# Fitting a nanobody to a mixed greasy and charged surface on an ACT domain-containing protein

The target was an ACT domain-containing protein from Treponema, possibly one domain of a longer chain. The binder was a nanobody, a single antibody domain that usually reaches its target through three loops, CDR1 to CDR3.

Target: MTIKQISIFIENRKNALSELTNVLAEHKINIRTLSIADTSDFGIARIIVDNPEQVQAALERSAYIVKVTPVIAVEIPDEAGSLNRILKILADNNRNVEYMYGFTGHKSGTAYMIIRCTDVAETERILDANGIRMASQDELLKC

Starting nanobody: QVQLQESGGGLVQAGGSLRLSCAASGNLADIFTIGWYRQAPGKEREFVAAINTGGITSYADSVKGRFTISRDNAKNTVYLQMNSLKPEDTAVYYCASLGLRYWGQGTQVTVSS

Backbone model:
């Protein structure tokens, strides 16, 4: 099940992230997980939210550049080797992982991993065929 | 302090084209993203398009395929090329910086049928 990630392009300067989070707080937006990627010219805040289209519109009204990016969310049991097995499946099927990030489930101790690959639909098919459980957007919001 | 100045608005027939410019001056280290916004009479201001210093762009769905935003960093100017104009595009067009810290005064675009 494809997840809608919000990618927000921010200045690479002091307080840029706090300014963004103030805007999100003003709109009462819940962030389930956050990843920051940095380049020499700008930063990218990647977030998972309840209502991605509404969040995109709110941020654009504040002059943020926002992209909605399809990503895959997998449940990874918090056991040794679980992530390695998933990465091996992806490598064996010639899937290039552009980036990944995650968090530990609050209720279960299960790790959740957000994975960005090319050809999301084919990658989901490969993961499903190998018995990898993928979370929906609603499931991430409840964890 | 940064100043943003729009230009290039005017009257054009439906199907026509206009190119808007947003010239930035002052402390340009404070300018990362410039966006175009528009407001028609009786309507709320809406997002049109944005571009950052790295050339990353975003467009409102209503203008995709018709409008192109571009940036000339040497001139500190952002352009909005508006093609296939429709009467619904009639509005005052504003440029603004990230977080709406700086706004221009606006330029009128009128598209006649």

Residues are numbered sequentially along each chain shown, not by an antibody scheme. All structures and outcomes below were computed, the outcomes from a predicted interface score; nothing was measured.

The site posed a mixed chemical problem. Target residues F9, I10, F42, A63 and I65 offered greasy surface, but acidic E11, D41 and E60 and basic R61 and K67 lay among them. A binder had to cover the greasy part without burying charge that nothing answered.

The starting nanobody met the two halves with different loops. In CDR1, F32 packed on target I10, E11 and F42, and T33 on I65. In CDR2, A50 and N52 also touched I65, I56 covered F9 and F42, the backbone of T57 hydrogen-bonded to K67, and S58 hydrogen-bonded to E60. In CDR3, L98 packed on E11 and Y64, L100 packed on S62, and G99 paired backbone to backbone with S62. Framework residues Y37 and F47 reached E60, and Y37 also met R61 and A63.

## 1. T33→L + A50→G

This mutant, with one replacement in CDR1 and one in CDR2, scored far below the incumbent, which at this point was the starting design. Both original side chains had packed on target I65; afterwards the model could not settle the nanobody on the site. Glycine has no side chain to offer I65, which may have contributed, but the pair was not separated. The starting design stayed.

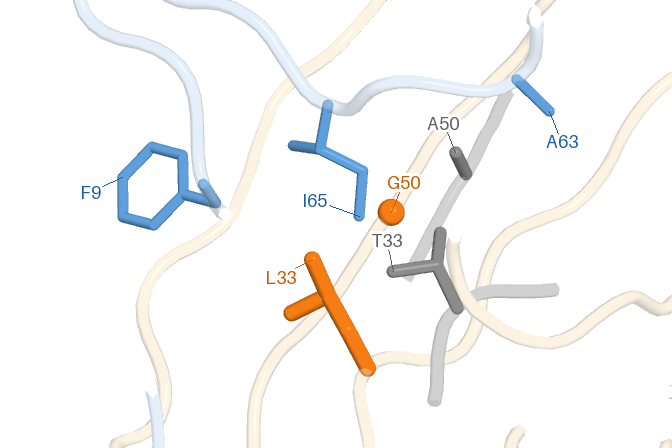
Close-up of T33→L and A50→G near target F9, A63 and I65, with old side chains gray, new ones orange and target residues blue. The close-ups each come from a single predicted structure, whose polar contacts are dashed; the text follows the consensus of the predictions, so the two can differ.

## 2. N52→T + L100→I

Far below the incumbent again was where this pair scored, and it was dropped. N52, in CDR2, had packed on target I65, while L100, in CDR3, had packed on S62. Neither contact could be traced in the mutant, because its predicted placement was unreliable. Both replacements were modest in size, and the contacts do not explain so large a fall.

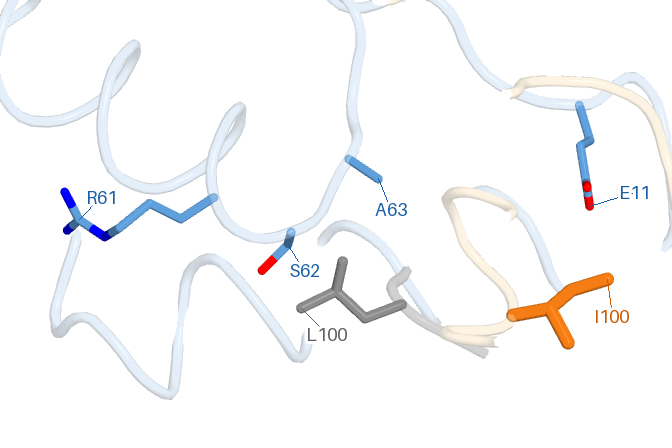
Close-up of L100→I, laid onto the earlier design's pose, with target E11, R61, S62 and A63.

## 3. D30→E + F32→Y + G99→E + L100→K

The four-part mutant scored far below the incumbent, so the starting design was kept. Before the change, D30 only grazed target E11, F32 packed on I10, E11 and F42, G99 held its backbone bond to S62, and L100 packed on S62. No dependable arrangement replaced these. One plausible contributor was the new charge in CDR3, where small or greasy residues had sat, though no single replacement can be blamed.

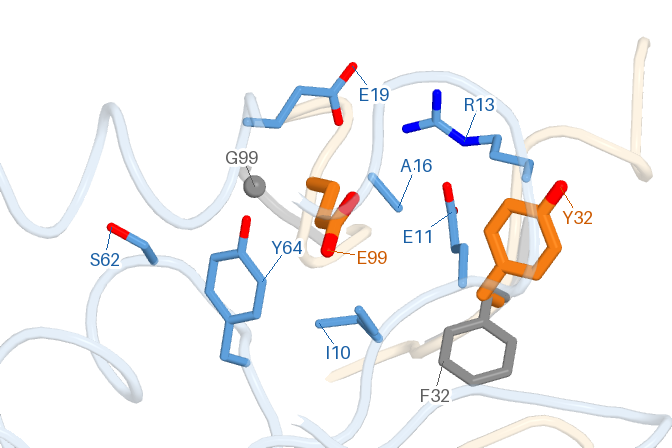
Close-up of F32→Y and G99→E, laid onto the earlier design's pose, with target I10, E11, R13, A16, E19, S62 and Y64.

## 4. I56→R + S58→N + S97→T + G99→K

Here too the score fell far below the incumbent, and nothing was carried forward. I56 had packed on target F9 and F42, S58 had hydrogen-bonded to E60, S97 had lightly touched A63, and G99 had paired with S62. The mutant had no trustworthy pose in which to look for replacements. Arginine at 56 would have put a positive charge against two aromatic rings where a greasy side chain had been, a likely handicap, but three other changes came with it.

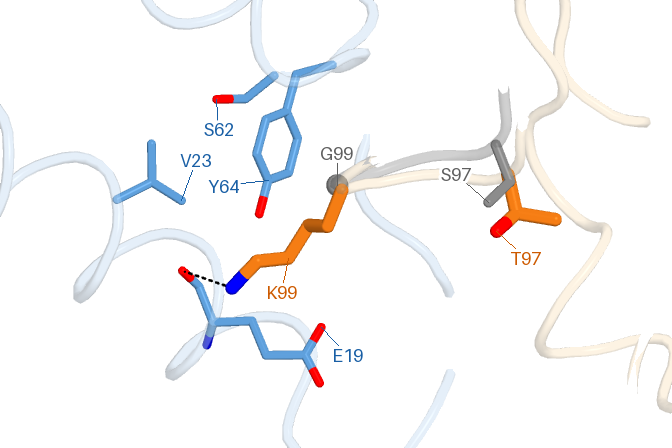
Close-up of G99→K and S97→T with target E19, V23, S62 and Y64.

## 5. I56→V + L100→W

This mutant scored above the incumbent and took its place. In CDR2, V56 kept the packing on target F9 and F42 that I56 had made. In CDR3, L100 had packed on S62; the side chain of W100 instead hydrogen-bonded to the backbone of R61. Tryptophan can both cover surface and form a hydrogen bond, which may have helped, but the two replacements were not tested apart.

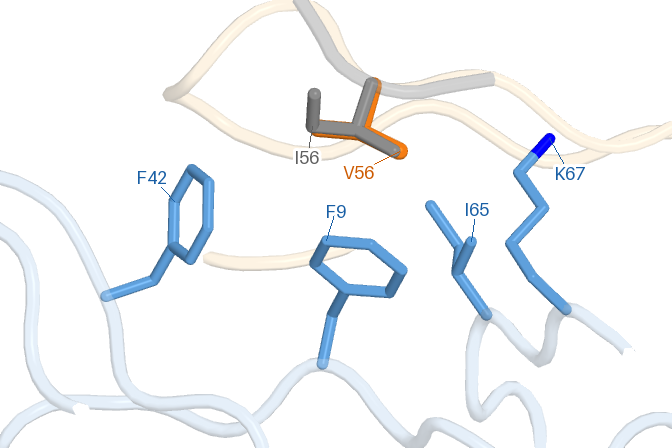
Close-up of I56→V with target F9, F42, I65 and K67.

## 6. F32→Y + A50→E + T57→S + L98→R

Scoring far below the new incumbent, this mutant was set aside. F32 now packed on target F9 as well as I10, E11 and F42; A50 touched I65, the T57 backbone bonded to K67, and L98 packed on A63 and Y64. With the four replacements, the model lost confidence in the whole arrangement. E50 and R98 each placed charge where a nonpolar side chain had met the target, a probable cost, though their shares are unknown.

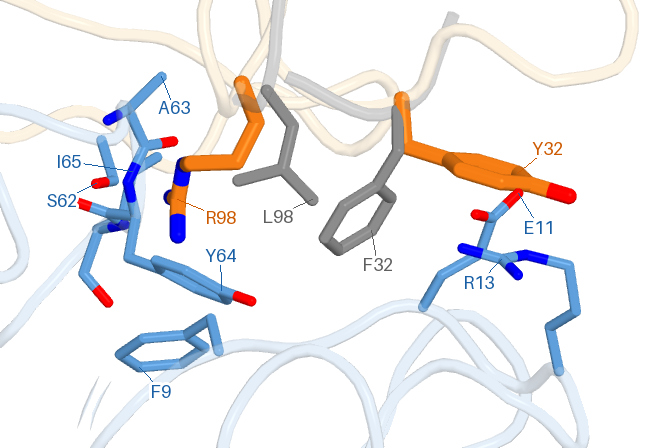
Close-up of F32→Y and L98→R, laid onto the earlier design's pose, with target F9, E11, R13, S62, A63, Y64 and I65.

## 7. W100→S

A single replacement was enough here to score far below the incumbent, which therefore remained. W100 had used its side chain to hydrogen-bond to the backbone of target R61. With S100 the nanobody was no longer placed dependably. Serine is polar but much smaller than tryptophan, so lost bulk is a reasonable inference; being able to hydrogen-bond was evidently not sufficient.

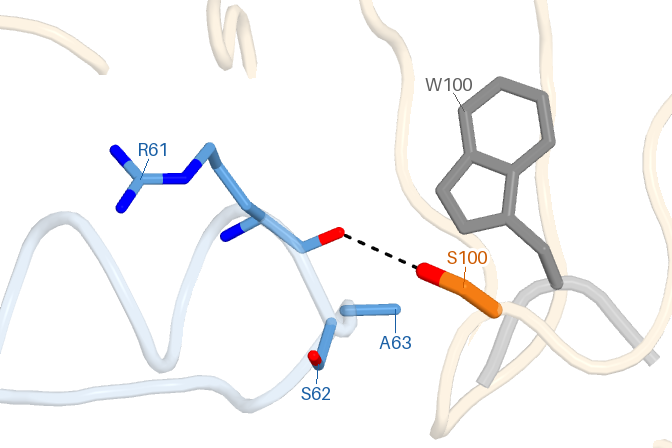
Close-up of W100→S with target R61, S62 and A63.

## 8. F32→Y + T57→R

The mutant scored far below the incumbent and was not kept. F32 had packed on target F9, I10, E11 and F42, and T57 had bonded to K67 through its backbone. Neither contact survived in a reliable model. R57 brought a positive charge close to the positive charge of K67, and that repulsion may have counted against it. Tyrosine at 32 was again tested only in company, so its own effect stayed unknown.

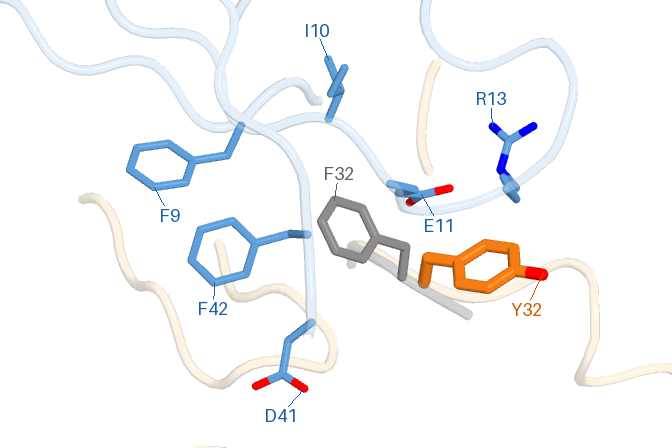
Close-up of F32→Y with target F9, I10, E11, R13, D41 and F42.

## 9. S58→R

Alone, this CDR2 replacement scored far below the incumbent, leaving the design unchanged. S58 had made a hydrogen bond to target E60. Arginine carries the opposite charge to E60 and might look like an upgrade, yet no credible placement emerged. Its much greater size is the likelier problem.

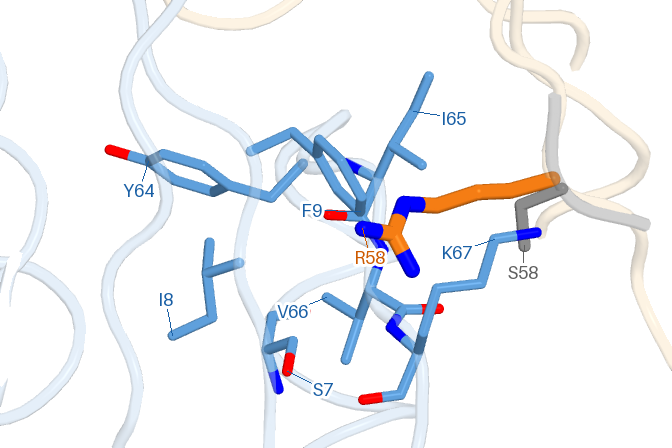
Close-up of S58→R, laid onto the earlier design's pose, with target S7, I8, F9, Y64, I65, V66 and K67.

## 10. G54→N

This mutant scored below the incumbent, though not drastically, and was dropped. G54, in CDR2, had merely brushed target F42. N54 gained a hydrogen bond to D41 and packed on both D41 and F42, while neighboring V56 lost its packing on F42. A polar side chain may have been a poor exchange for that greasy contact: more contacts at one position did not mean a better predicted interface.

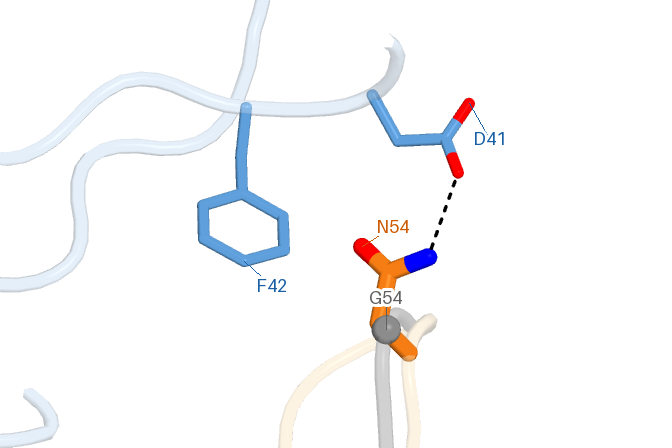
Close-up of G54→N with target D41 and F42.

## 11. T57→F

With this one replacement the nanobody scored above the incumbent and became the new one. The backbone hydrogen bond from position 57 to target K67 was unchanged, as a bond that does not rely on the side chain can be. S58 lost its hydrogen bond to E60. The listed contacts therefore show a loss but no gain, and they do not explain the improvement. Phenylalanine's larger, greasy surface is only a possible reason.

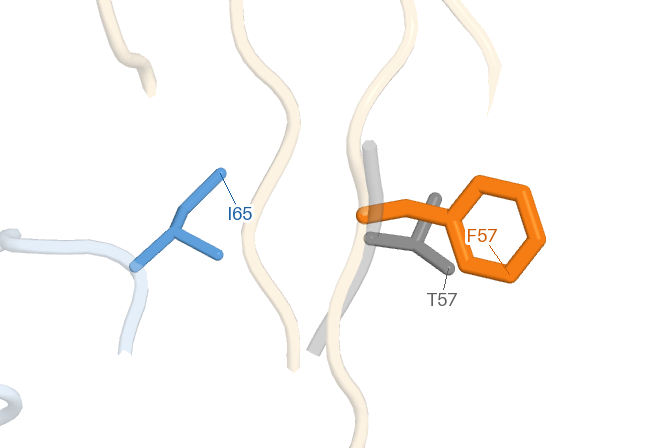
Close-up of T57→F with target I65.

## 12. F57→V + L98→G

The pair scored far below the incumbent, so F57 and L98 stayed. This time the pose could be read. V57 kept the backbone bond to target K67, but G98 held nothing steadily where L98 had packed on Y64. Y37 lost its packing on R61 and A63 and its hydrogen bond to the A63 backbone, while W100 gained packing on A63. Removing the leucine side chain probably hurt, but the smaller residue at 57 may have contributed.

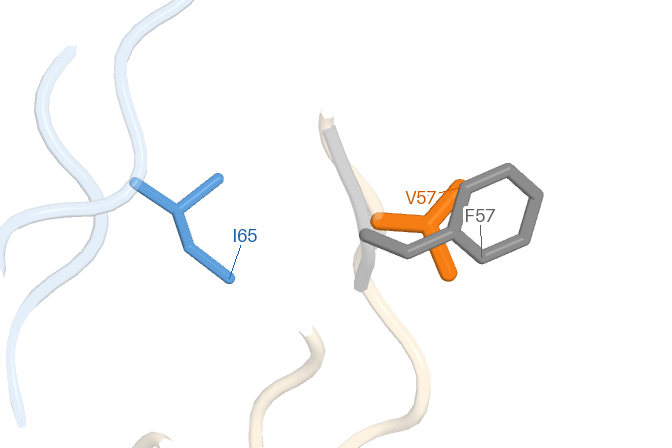
Close-up of F57→V with target I65.

## 13. A50→L + G54→A + S97→G + W100→L

Together these four replacements scored above the incumbent, and all were carried forward. L50 packed on target A63 as well as I65, and A54 packed on F42, which G54 had only grazed. G97, like S97, made only light contact. L100 had no steady partner in place of W100's bond to R61, Y37 lost its packing on A63, and G99 lost its bond to S62. Added greasy contact in CDR2 may have outweighed those losses, though the set was never split.

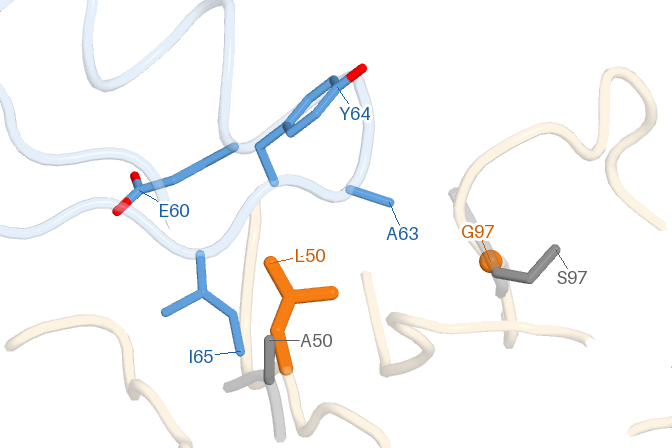
Close-up of A50→L and S97→G with target E60, A63, Y64 and I65.

## 14. D30→S

Level with the incumbent, this CDR1 mutant offered no reason to change the design, and D30 was retained. Neither D30 nor S30 had a steady target contact. Removing a negative charge made little predicted difference here, consistent with a position outside the working interface.

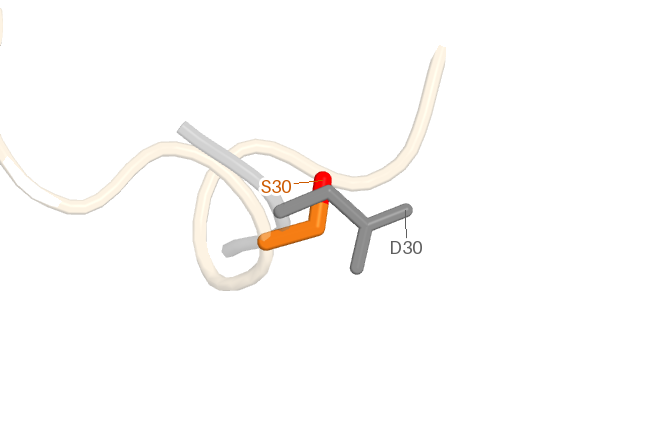
Close-up of D30→S, with no target residue near enough to be drawn.

## 15. V56→Y

The mutant scored below the incumbent, and V56 was kept. Valine had packed on target F9, F42 and I65; tyrosine still met F9 and F42 but lost I65. Its larger, partly polar side chain seems to have suited this greasy spot less well, even though it was aromatic.

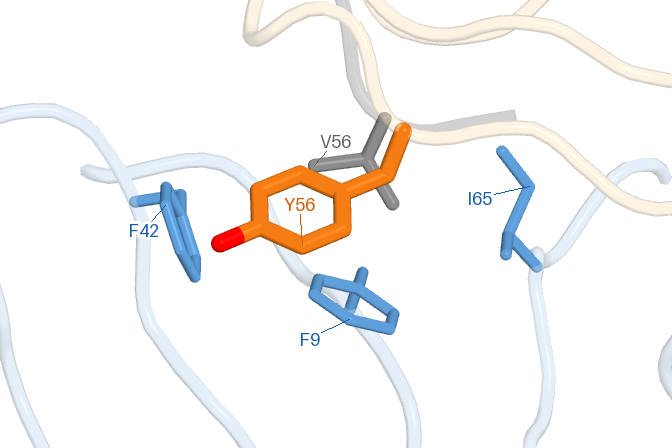
Close-up of V56→Y with target F9, F42 and I65.

## 16. F32→M + I51→Y + F57→L + G97→S

This combination scored far below the incumbent and went no further. F32 had packed on target I10, E11 and F42, I51 had skimmed I65, F57 had bonded to K67 through its backbone, and G97 had lightly touched A63. The model gave no firm placement for the mutant. Two aromatic rings were lost, which may matter, but the test cannot say which replacement did the damage.

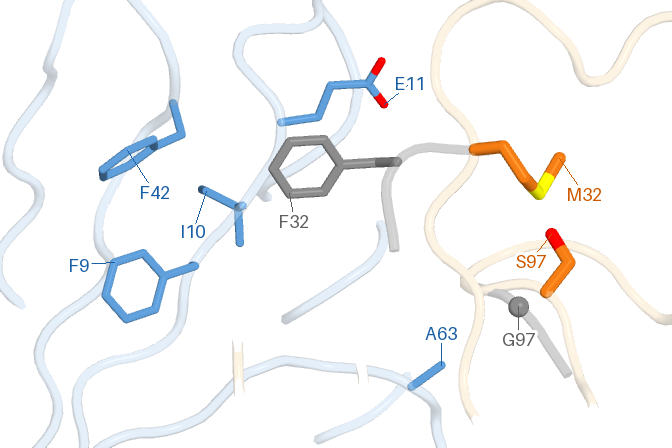
Close-up of F32→M and G97→S, laid onto the earlier design's pose, with target F9, I10, E11, F42 and A63.

## 17. I34→V

Nothing appreciable changed: the mutant scored about the same as the incumbent, and I34 was retained. Position 34, in CDR1, had no steady target contact before or after. Valine is only slightly smaller than isoleucine and equally greasy, so a neutral result was unsurprising.

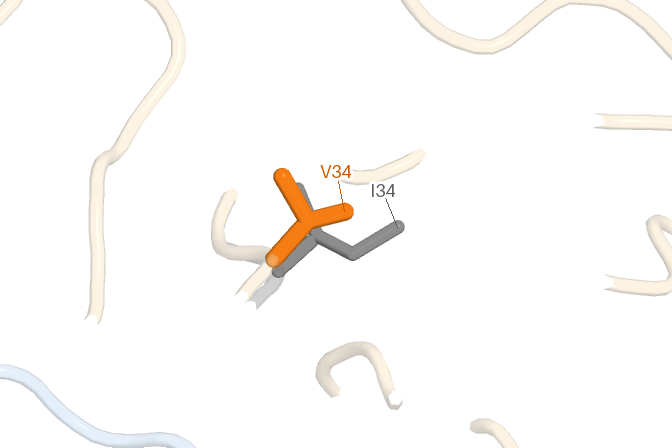
Close-up of I34→V, with no target residue near enough to be drawn.

## The overall best design

The best design was the mutant from trial 13. It scored far above the starting nanobody, and its interface was predicted with confidence. It differed from the start by A50→L, G54→A, I56→V, T57→F and S97→G; position 100 had returned to leucine.

Final nanobody: QVQLQESGGGLVQAGGSLRLSCAASGNLADIFTIGWYRQAPGKEREFVALINTAGVFSYADSVKGRFTISRDNAKNTVYLQMNSLKPEDTAVYYCAGLGLRYWGQGTQVTVSS

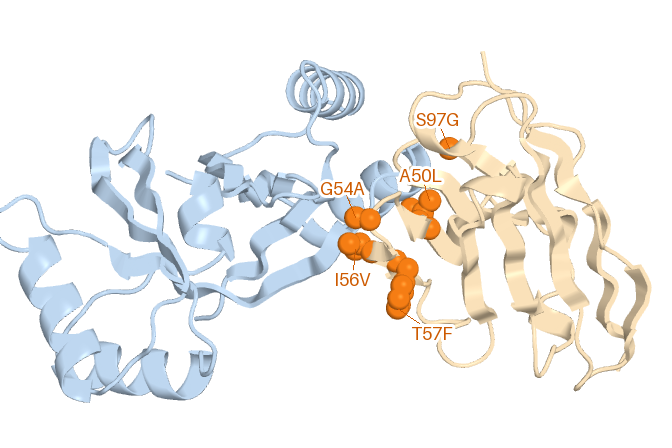
The whole final complex, with the target pale blue, the binder pale orange and the side chains that differ from the start shown as orange spheres.

## What this target wants from a binder

The predictions favor a greasy CDR2 surface against target F9, F42, A63 and I65. Position 56 suited valine; tyrosine alone was worse, and arginine failed in a group. Leucine at 50 and alanine at 54 belonged to an improved combination, so their separate value is unproven. Asparagine at 54 was worse alone despite its new hydrogen bond. Position 57 favored phenylalanine over threonine, the clearest single gain, though its contacts leave the reason open.

Around this core, F32 and L98 supplied greasy contact, and every mutant that altered either scored far lower, always with other changes present. Position 100 accepted leucine or tryptophan in successful designs, but serine alone failed badly. Y37 and F47 contributed framework contacts that were never tested by replacement.

The predictions advise against arginine at 58, and they give reason for caution about charge at 50, 56, 98 and 99, where it appeared only in failed groups. Individual hydrogen bonds deserve less reverence: those from S58 to E60 and G99 to S62 disappeared in mutants that improved. Positions 30 and 34 tolerated the small changes tried, leaving them as places to adjust other properties with little predicted cost.